# Fitting a minibinder to an Escherichia coli glycosyltransferase

Let's begin with a tryptophan. Its broad ring sits on a helix of our target, a glycosyltransferase from Escherichia coli, among isoleucines and a leucine. The same site takes in a loop phenylalanine, a methionine and several glutamates.

Here is the target: MRKKKRIAIAVGRLTHQKGFDVLIKIWADLYHYNANWTLKIIGGGEEEHSLKTFCQNHDISNIEFISVTDNIQDYYSEASLYLMTSRYEGFPMVLLEAQEYGIPVLAFDCETGPSELILHNKTGWIINNNNVREFEERLIYALNLFEKDHDTYNKMCHEAFLNSKNYHIENIGSQWINILK

And here is our starting minibinder: SSMKRGLQSLEELLRYNVEKFPGNRLLARLFEQLKALFPQIVDEGISERERQSYKSSAATVLEQFVKVVLAQ

Folding the sequences together gives this model.
């Protein structure tokens, strides 16, 4: 894996469901803590113009919008935190992808998926749905872990990588083969 | 139901694996077979004998799917 940088990522379609409007407001409100970080939002969609306009109008300089890419692996390889503020999900595979790269995840506990895929306090943090203040407090904590407690942060990265292996098809497949017999 | 929700999660994991190996036509075919079987397993209008037959077929196809993925 590449050396982790001061980069947070969020990947998905830029739609109301994915809540990037909530995410960019949270990030902007915490500029005192994240000024030397970059949030990379990777994807496209109907909200792209409004999201970019919000950033321009508020002089937000540390959010990057990146078009849909064949090279998503390069972005996961450098990222240190995955952020998800979705209003709802089905089974958000992007959280498994982030964990496979040893990236701790901070997510709202929306329906459904985040609480099934993230081990709270081990591979990231699950925040009560719509509790923006709790999300902000935890984001500050996560940034401080990266900056000031490398041992705890690296342990979380390792736990995320190990957790992603629990969702490898051999493990899940064996469980389901037994259920279906 | 718990079974229906579990099969939806399984389907998404299977889709993820198919997308990791986009040139593997066998893997794609096995996935399509599983997608066709999963609704039958949770169909309330079939007998338990029919349900068990669909479950057994799904277990067989899933075992093949797992083997193909592991061979990559």
């Amino acid at each position: 894996m590449r050396k982790k940088k001061r980069i947070a990522i969020a990947v998905g379609r830029l739609t109301h469901q994915k809540g990037f409007d909530v995410l960019i407001k949270i990030w902007a409100d915490l500029y005192h803590y994240n000024a030397n970080w970059t949030l990379k939002i990777i994807g496209g969609g109907e909200e792209e113009h409004s999201l970019k306009t919000f950033c321009q109008n508020h002089d937000i300089s540390n959010i990057e919008f990146i078009s849909v890419t064949d090279n998503i692996q390069d972005y996961y390889s450098e990222a240190s935190l995955y952020l998800m503020t979705s209003r709802y999900e089905g089974f958000p595979m992007v959280l498994l992808e982030a964990q496979e790269y040893g990236i701790p995840v901070l997510a709202f506990d929306c329906e459904t998926g985040p609480s099934e895929l993230i081990l709270h306090n081990k591979t990231g943090w699950i925040i009560n749905n719509n509790n923006v203040r709790e999300f902000e407090e935890r984001l500050i904590y996560a940034l401080n872990l990266f900056e000031k407690d490398h041992d705890t942060y690296n342990k979380m990265c390792h736990e995320a990588f190990l957790n992603s292996k629990n969702y490898h098809i051999e493990n899940i497949g064996s469980q389901w083969i037994n259920i279906l017999k | 139901s718990s079974m229906k929700r579990g099969l939806q999660s399984l389907e998404e994991l299977l889709r993820y694996n198919v997308e990791k190996f986009p040139g593997n036509r066998l893997l794609a075919r096995l996935f399509e077979q599983l997608k066709a079987l999963f609704p039958q397993i949770v169909d309330e209008g079939i007998s338990e004998r029919e349900r068990q037959s669909y479950k057994s077929s799904a277990a067989t196809v899933l075992e093949q799917f797992v083997k193909v993925v592991l061979a990559q």

Every structure we discuss is predicted by computer, and every outcome is computed from the modelled interface rather than measured.

The binder has 72 residues, so any higher number belongs to the target. The binder's first helix lies against Trp176 and reaches across to Phe91, Met93 and Glu116. Its third helix follows the target from Ile169 to Leu180. Each design edits the current lead, meaning the best so far, and is compared with it.

## Along the tryptophan's helix

We start with S9L and L62Y together. As far as predicted binding goes, the pair is detrimental, and we keep the starting design. Leu9 rests against the target's Phe91, as serine does. At binder position 62, leucine lies against Trp176 and Ile177, whereas tyrosine reaches to Ile169 and Gly173 and hydrogen bonds to their backbone. Meanwhile the binder's Met3, Leu7 and Leu10 all lose Trp176. The larger ring may disrupt packing around the tryptophan, though we cannot separate the edits.

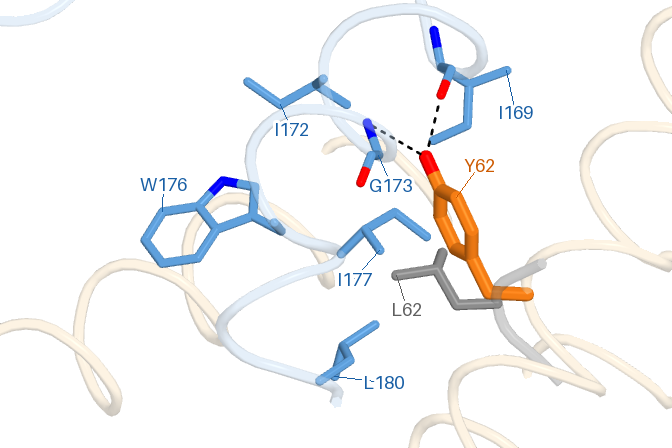
L62Y near the target's Ile169, Gly173, Trp176 and Ile177, with the old side chain in gray, the new one in orange and target residues in blue. These views use one predicted model apiece and draw its polar contacts as dashes; only those that persist from model to model count as bonds in the text.

Next comes V66I. The binder bearing it is predicted to stick about as well as the current lead, which stays. Val66 only grazes the target's Ile169, Glu170 and Gly173. Isoleucine, a carbon larger, settles against Gly173, as does the binder's Leu62. There seems to be room beside this glycine, but little reward for filling it.

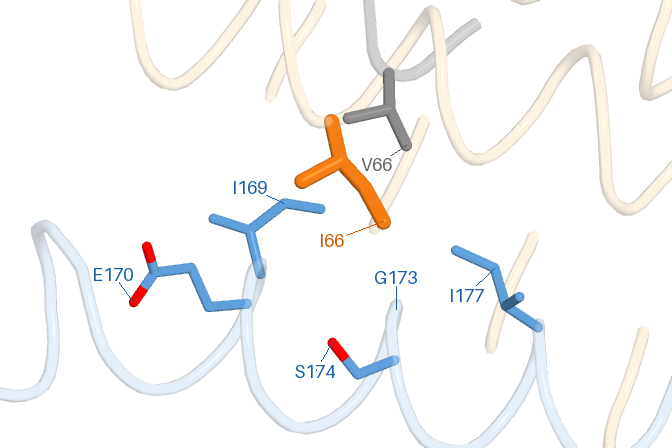
V66I beside the target's Ile169, Glu170 and Gly173.

Now take Y16F with K55M. This form is expected to grip the target about as tightly, and neither edit is kept. Phe16 preserves the tyrosine's contacts with the target's Met93 and Glu97 but, lacking a hydroxyl, drops the hydrogen bond to Glu100. Met55 leans on the target's Leu180 just as lysine does, which suggests that a carbon chain is enough for that contact.

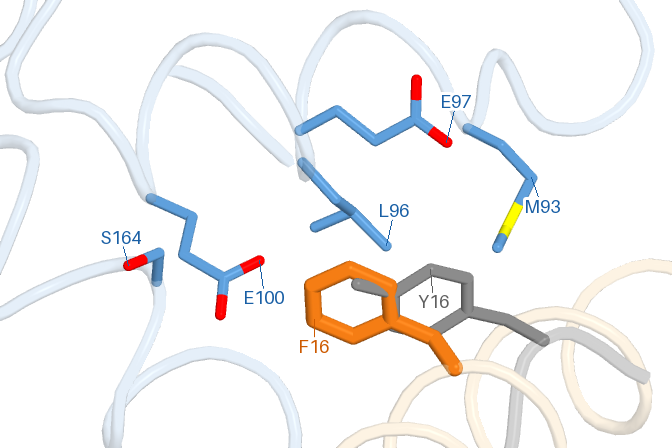
Y16F with the target's Met93, Glu97 and Glu100.

With L62D, the complex is predicted to form far less readily, so leucine stays. The variant cannot be placed reliably on the target, leaving no new contacts to read. We can infer that a short, charged aspartate, costly to strip of water, is a poor substitute for leucine against the target's Trp176 and Ile177.

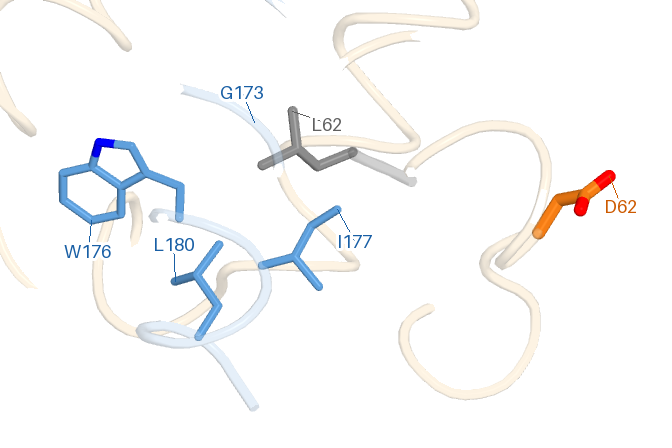
L62D laid onto the earlier design's pose, near the target's Trp176 and Ile177.

One position along, we have E63K. As a variant of the current lead, it is modelled as a roughly equal binder and is not adopted. Glutamate and lysine both lie against the target's Ile177, and the binder's Leu13 picks up Met93. Since reversing the charge matters so little, position 63 probably touches through the nonpolar stem of its side chain.

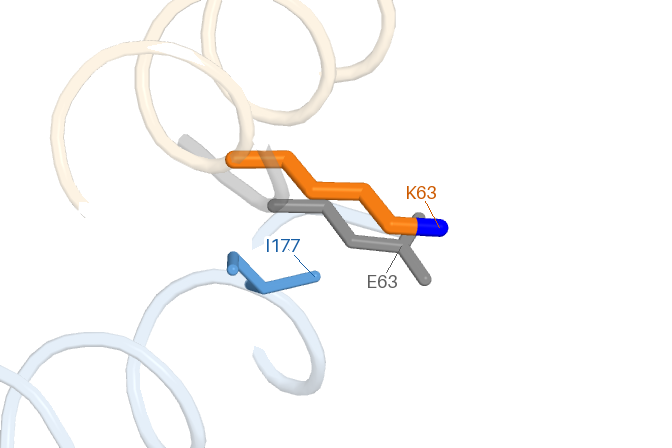
E63K next to the target's Ile177.

## Around Phe91 and Ile169

The next design combines S9Y and E63V. For predicted binding, the combination is about neutral, and the current lead stands. Tyr9 meets the target's Phe91 and Val63 meets its Ile177, the same partners as before. Putting one aromatic ring beside another brings no evident gain in this pairing.

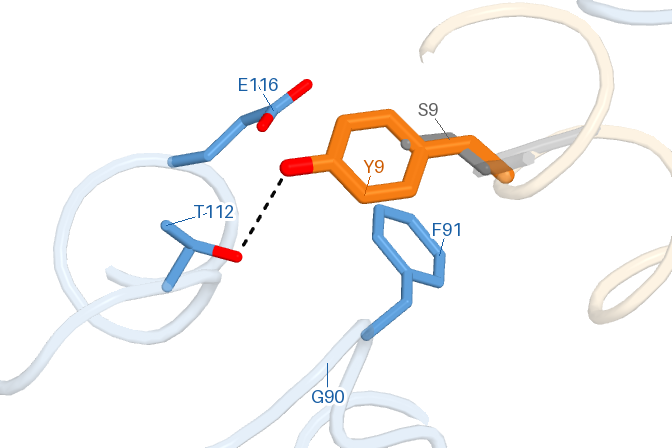
S9Y with the target's Phe91, Thr112 and Glu116.

What about E12A? The binder carrying it is expected to hold on about as well as the current lead, so we keep glutamate. Alanine still touches the target's Phe91 and adds Met93. The binder's carboxylate therefore looks dispensable beside these nonpolar side chains.

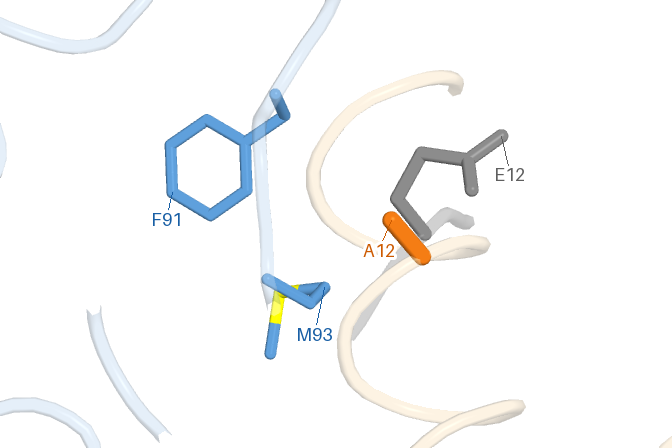
E12A beside the target's Phe91 and Met93.

Then we have L14W with F65Y. This form is predicted to grip far less tightly and is set aside. In the current lead, Leu14 just brushes the target's Ile169, while Phe65 sits against it. The variant has no dependable bound structure. Added bulk or a poorly accommodated hydroxyl could be responsible, but we cannot assign the loss to either edit.

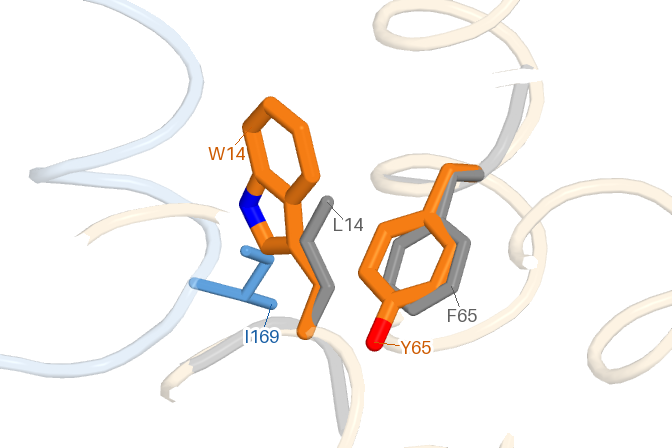
F65Y and L14W laid onto the earlier design's pose, with the target's Ile169.

With S9N and K20R, the complex is predicted to form far more readily, and this design becomes the current lead. Asn9 keeps serine's contact with the target's Phe91 and adds a hydrogen bond to Glu116, a natural partner for an amide. Lys20 only skims the target's Glu100, and Arg20 has no lasting contact. Elsewhere, the binder's Leu13 trades Ile169 for Met93, and its Tyr16 gains a hydrogen bond to Glu97. Asparagine offers the more visible explanation, but no design isolates it.

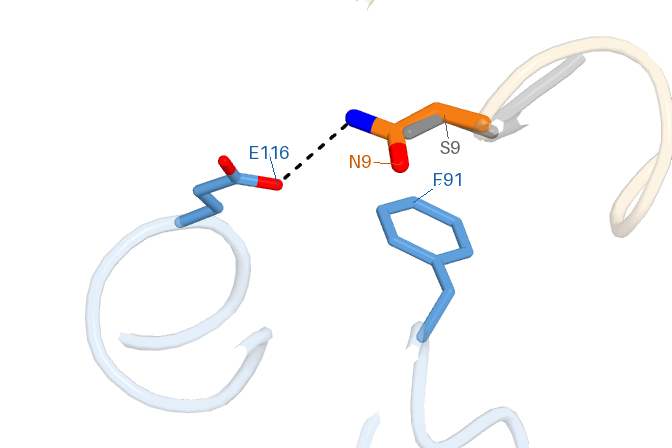
S9N with the target's Phe91 and Glu116.

From there we try G6L with N9Y. This variant is a weaker predicted binder, and both edits are dropped. Leu6 lies against the target's Trp176, which glycine hardly reaches. Tyr9 touches Phe91 and Glu116 but gives up asparagine's hydrogen bond. The binder's Arg5 also loses Thr112, and its Leu13 loses Phe91. Either the missing bond or crowding along the first helix could account for the decline.

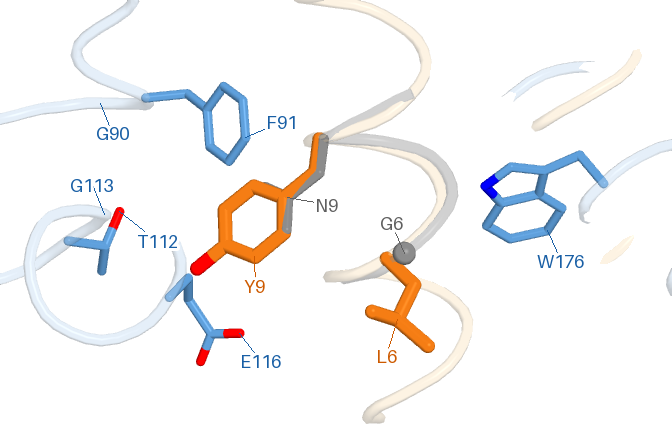
N9Y and G6L near the target's Phe91, Glu116 and Trp176.

Now consider M3E with L13F. In terms of computed binding, the pair is strongly detrimental, so the current lead remains. Met3 rests on the target's Trp176, while Glu3 finds no stable partner. Phe13 keeps Met93 and Ile172 and reaches Tyr167 and Ile169, but leaves Phe91. The binder's Val66 and Leu70 gain Ile169 as its Asn17 loses it, and Tyr16 loses its hydrogen bond to Glu97. Uncovering the tryptophan may hurt, as may wedging a ring into the middle of the interface.

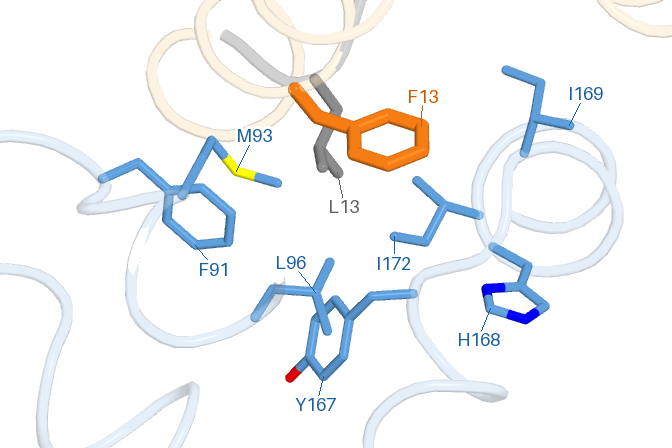
L13F among the target's Phe91, Met93, Tyr167, Ile169 and Ile172.

## The binder's tip and third helix

Near the binder's amino terminus, we make S2P. The binder bearing it is predicted to stick better and becomes the current lead. Neither serine nor proline makes a persistent contact with the target, so contacts do not explain the gain. Proline often suits the start of a helix and might steady this one, but that is conjecture.

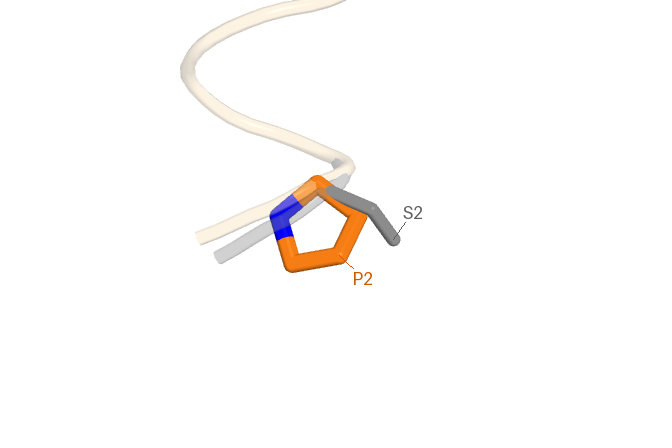
S2P, with no target residue close enough to be drawn.

Over on the third helix comes F65D. This form is expected to grip far less tightly, and phenylalanine stays. Its ring covers the target's Ile169, whereas aspartate holds on to nothing there. The binder's Met3 and Leu7 also leave Trp176, and Tyr16 loses its hydrogen bond to Glu97. New contacts from Glu12 to Met93, Leu13 to Trp176 and Tyr16 to Leu96 do not compensate. These scattered changes suggest that Phe65 also helps position the first helix.

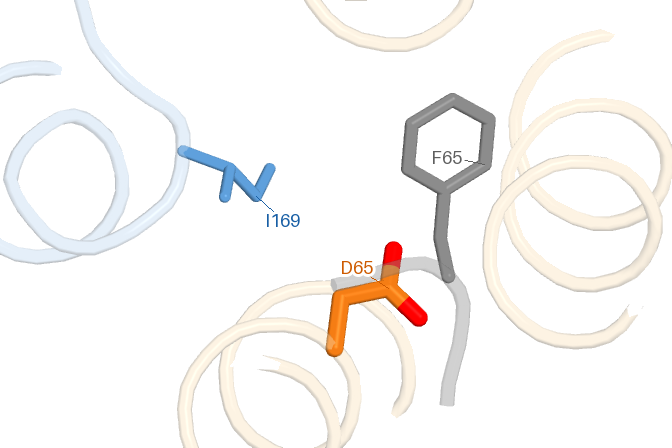
F65D beside the target's Ile169.

## The glutamates and their nonpolar neighbours

With N9Q and L70S, the modelled complex forms less readily, and we keep neither edit. Gln9 retains both the contact with the target's Phe91 and the hydrogen bond to Glu116. Ser70 replaces leucine's packing against Glu170 with a hydrogen bond. The binder's Val66 gains Glu170, while its Leu13 shifts from Phe91 and Tyr167 to Ile169. The longer amide may nudge the first helix, or the leucine may be missed. Either way, keeping the bond to Glu116 is not sufficient.

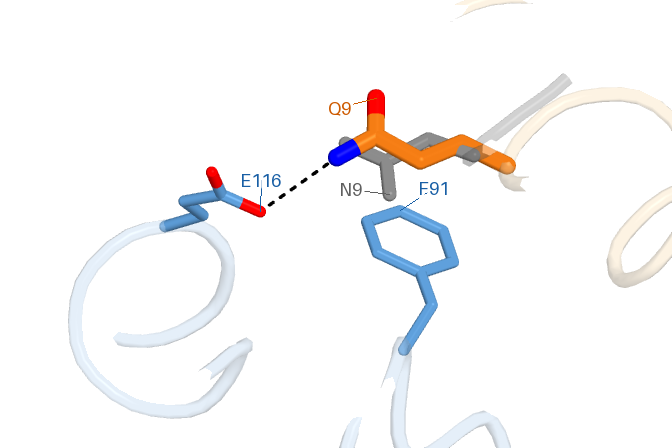
N9Q with the target's Phe91 and Glu116.

Next, Y16Q arrives with E63K. This variant is computed to be a weaker binder and is not carried forward. Gln16 still touches the target's Met93 and hydrogen bonds to Glu97, but lacks the ring's packing against that glutamate. Lys63 stays on Ile177. Because E63K alone is about neutral in the starting design, the lost ring is the likelier cause.

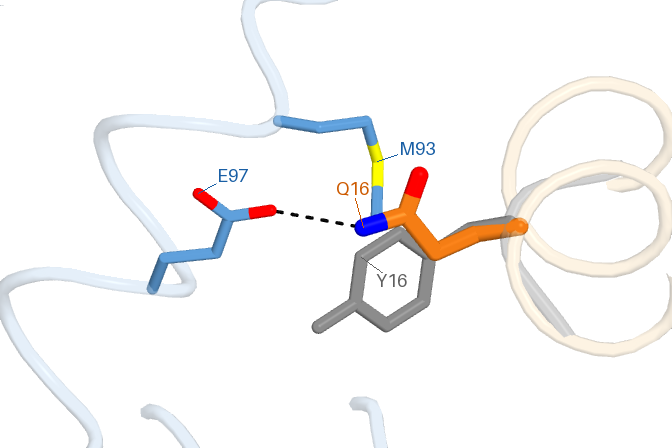
Y16Q beside the target's Met93 and Glu97.

We turn to R5Y. As far as predicted binding goes, it is detrimental, so arginine stays. Arg5 lies along the target's Thr112 and forms a salt bridge with Glu116, while tyrosine scarcely meets either. The binder's Leu13 also loses Phe91 and Tyr167. A flexible, positive side chain seems to suit this acidic spot better than a neutral ring.

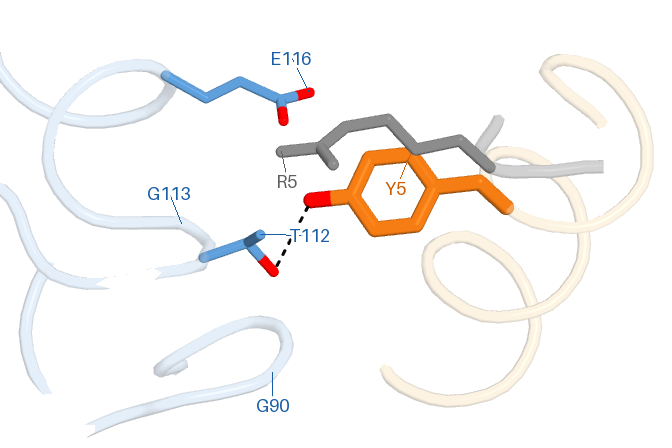
R5Y near the target's Thr112 and Glu116.

What about L13E? The binder bearing it is predicted to stick far worse than the current lead, which we keep. Leu13 nestles among the target's Phe91, Met93, Tyr167 and Ile172. With glutamate there is no trustworthy placement to inspect, but burying a charge among those side chains would presumably be costly.

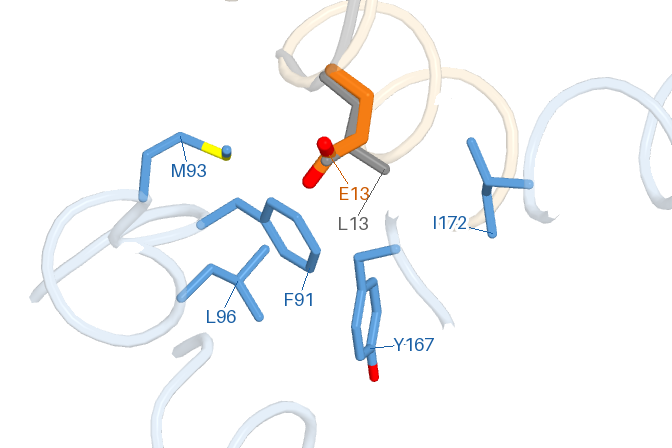
L13E laid onto the earlier design's pose, among the target's Phe91, Met93, Tyr167 and Ile172.

Now take Y16F on its own. This form is predicted to grip far less tightly, and tyrosine stays. Phenylalanine keeps the contacts with the target's Met93 and Glu97 but cannot hydrogen bond to Glu97, and the binder's Leu13 slips from Phe91 and Tyr167 to Ile169. Recall that Y16F with K55M is about neutral in the starting design, where the hydroxyl's partner is Glu100. The hydroxyl may matter more once it engages Glu97, although K55M could also be masking a cost in that earlier comparison.

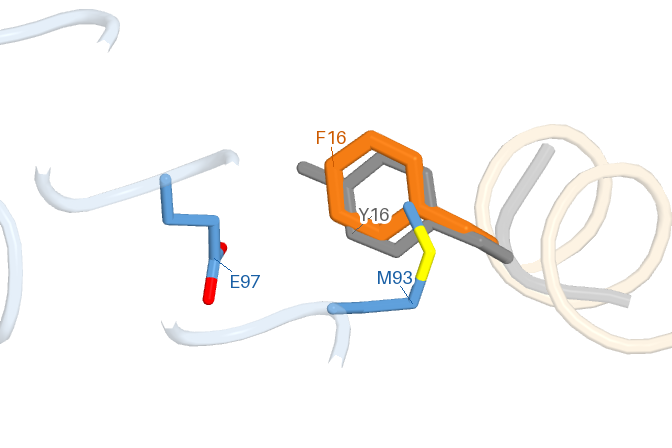
Y16F with the target's Met93 and Glu97.

## The interface as a whole

The best design overall carries S2P, S9N and K20R, and is predicted to bind far better than the start, with a confidently modelled interface.

Here is its sequence: SPMKRGLQNLEELLRYNVERFPGNRLLARLFEQLKALFPQIVDEGISERERQSYKSSAATVLEQFVKVVLAQ

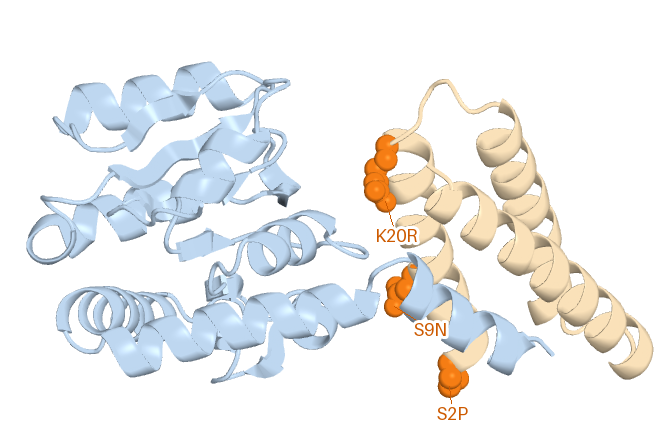
The whole final complex, with the target in pale blue, the binder in pale orange and the side chains changed by S2P, S9N and K20R as orange spheres.

So what does this target want? The predictions favor a nonpolar core, with the binder's Met3, Leu7, Leu10 and Leu62 around Trp176, Phe65 on Ile169, and Leu13 among Phe91, Met93, Tyr167 and Ile172. Beside that core, they favor well-placed partners for the target's glutamates: a positive Arg5 and a short amide, Asn9, for Glu116, and both the ring and the hydroxyl of Tyr16 for Glu97. Proline is favored at binder position 2 despite having no steady target contact, while positions 12, 55, 63 and 66 appear to tolerate the edits tried.

The predictions strongly disfavor acidic side chains at binder positions 13, 62 and 65. Designs with bulkier aromatics at those positions also fare worse, though always alongside a second edit. On this evidence, the target is best served by a core that stays nonpolar without added bulk, with the polar links to Glu97 and Glu116 intact.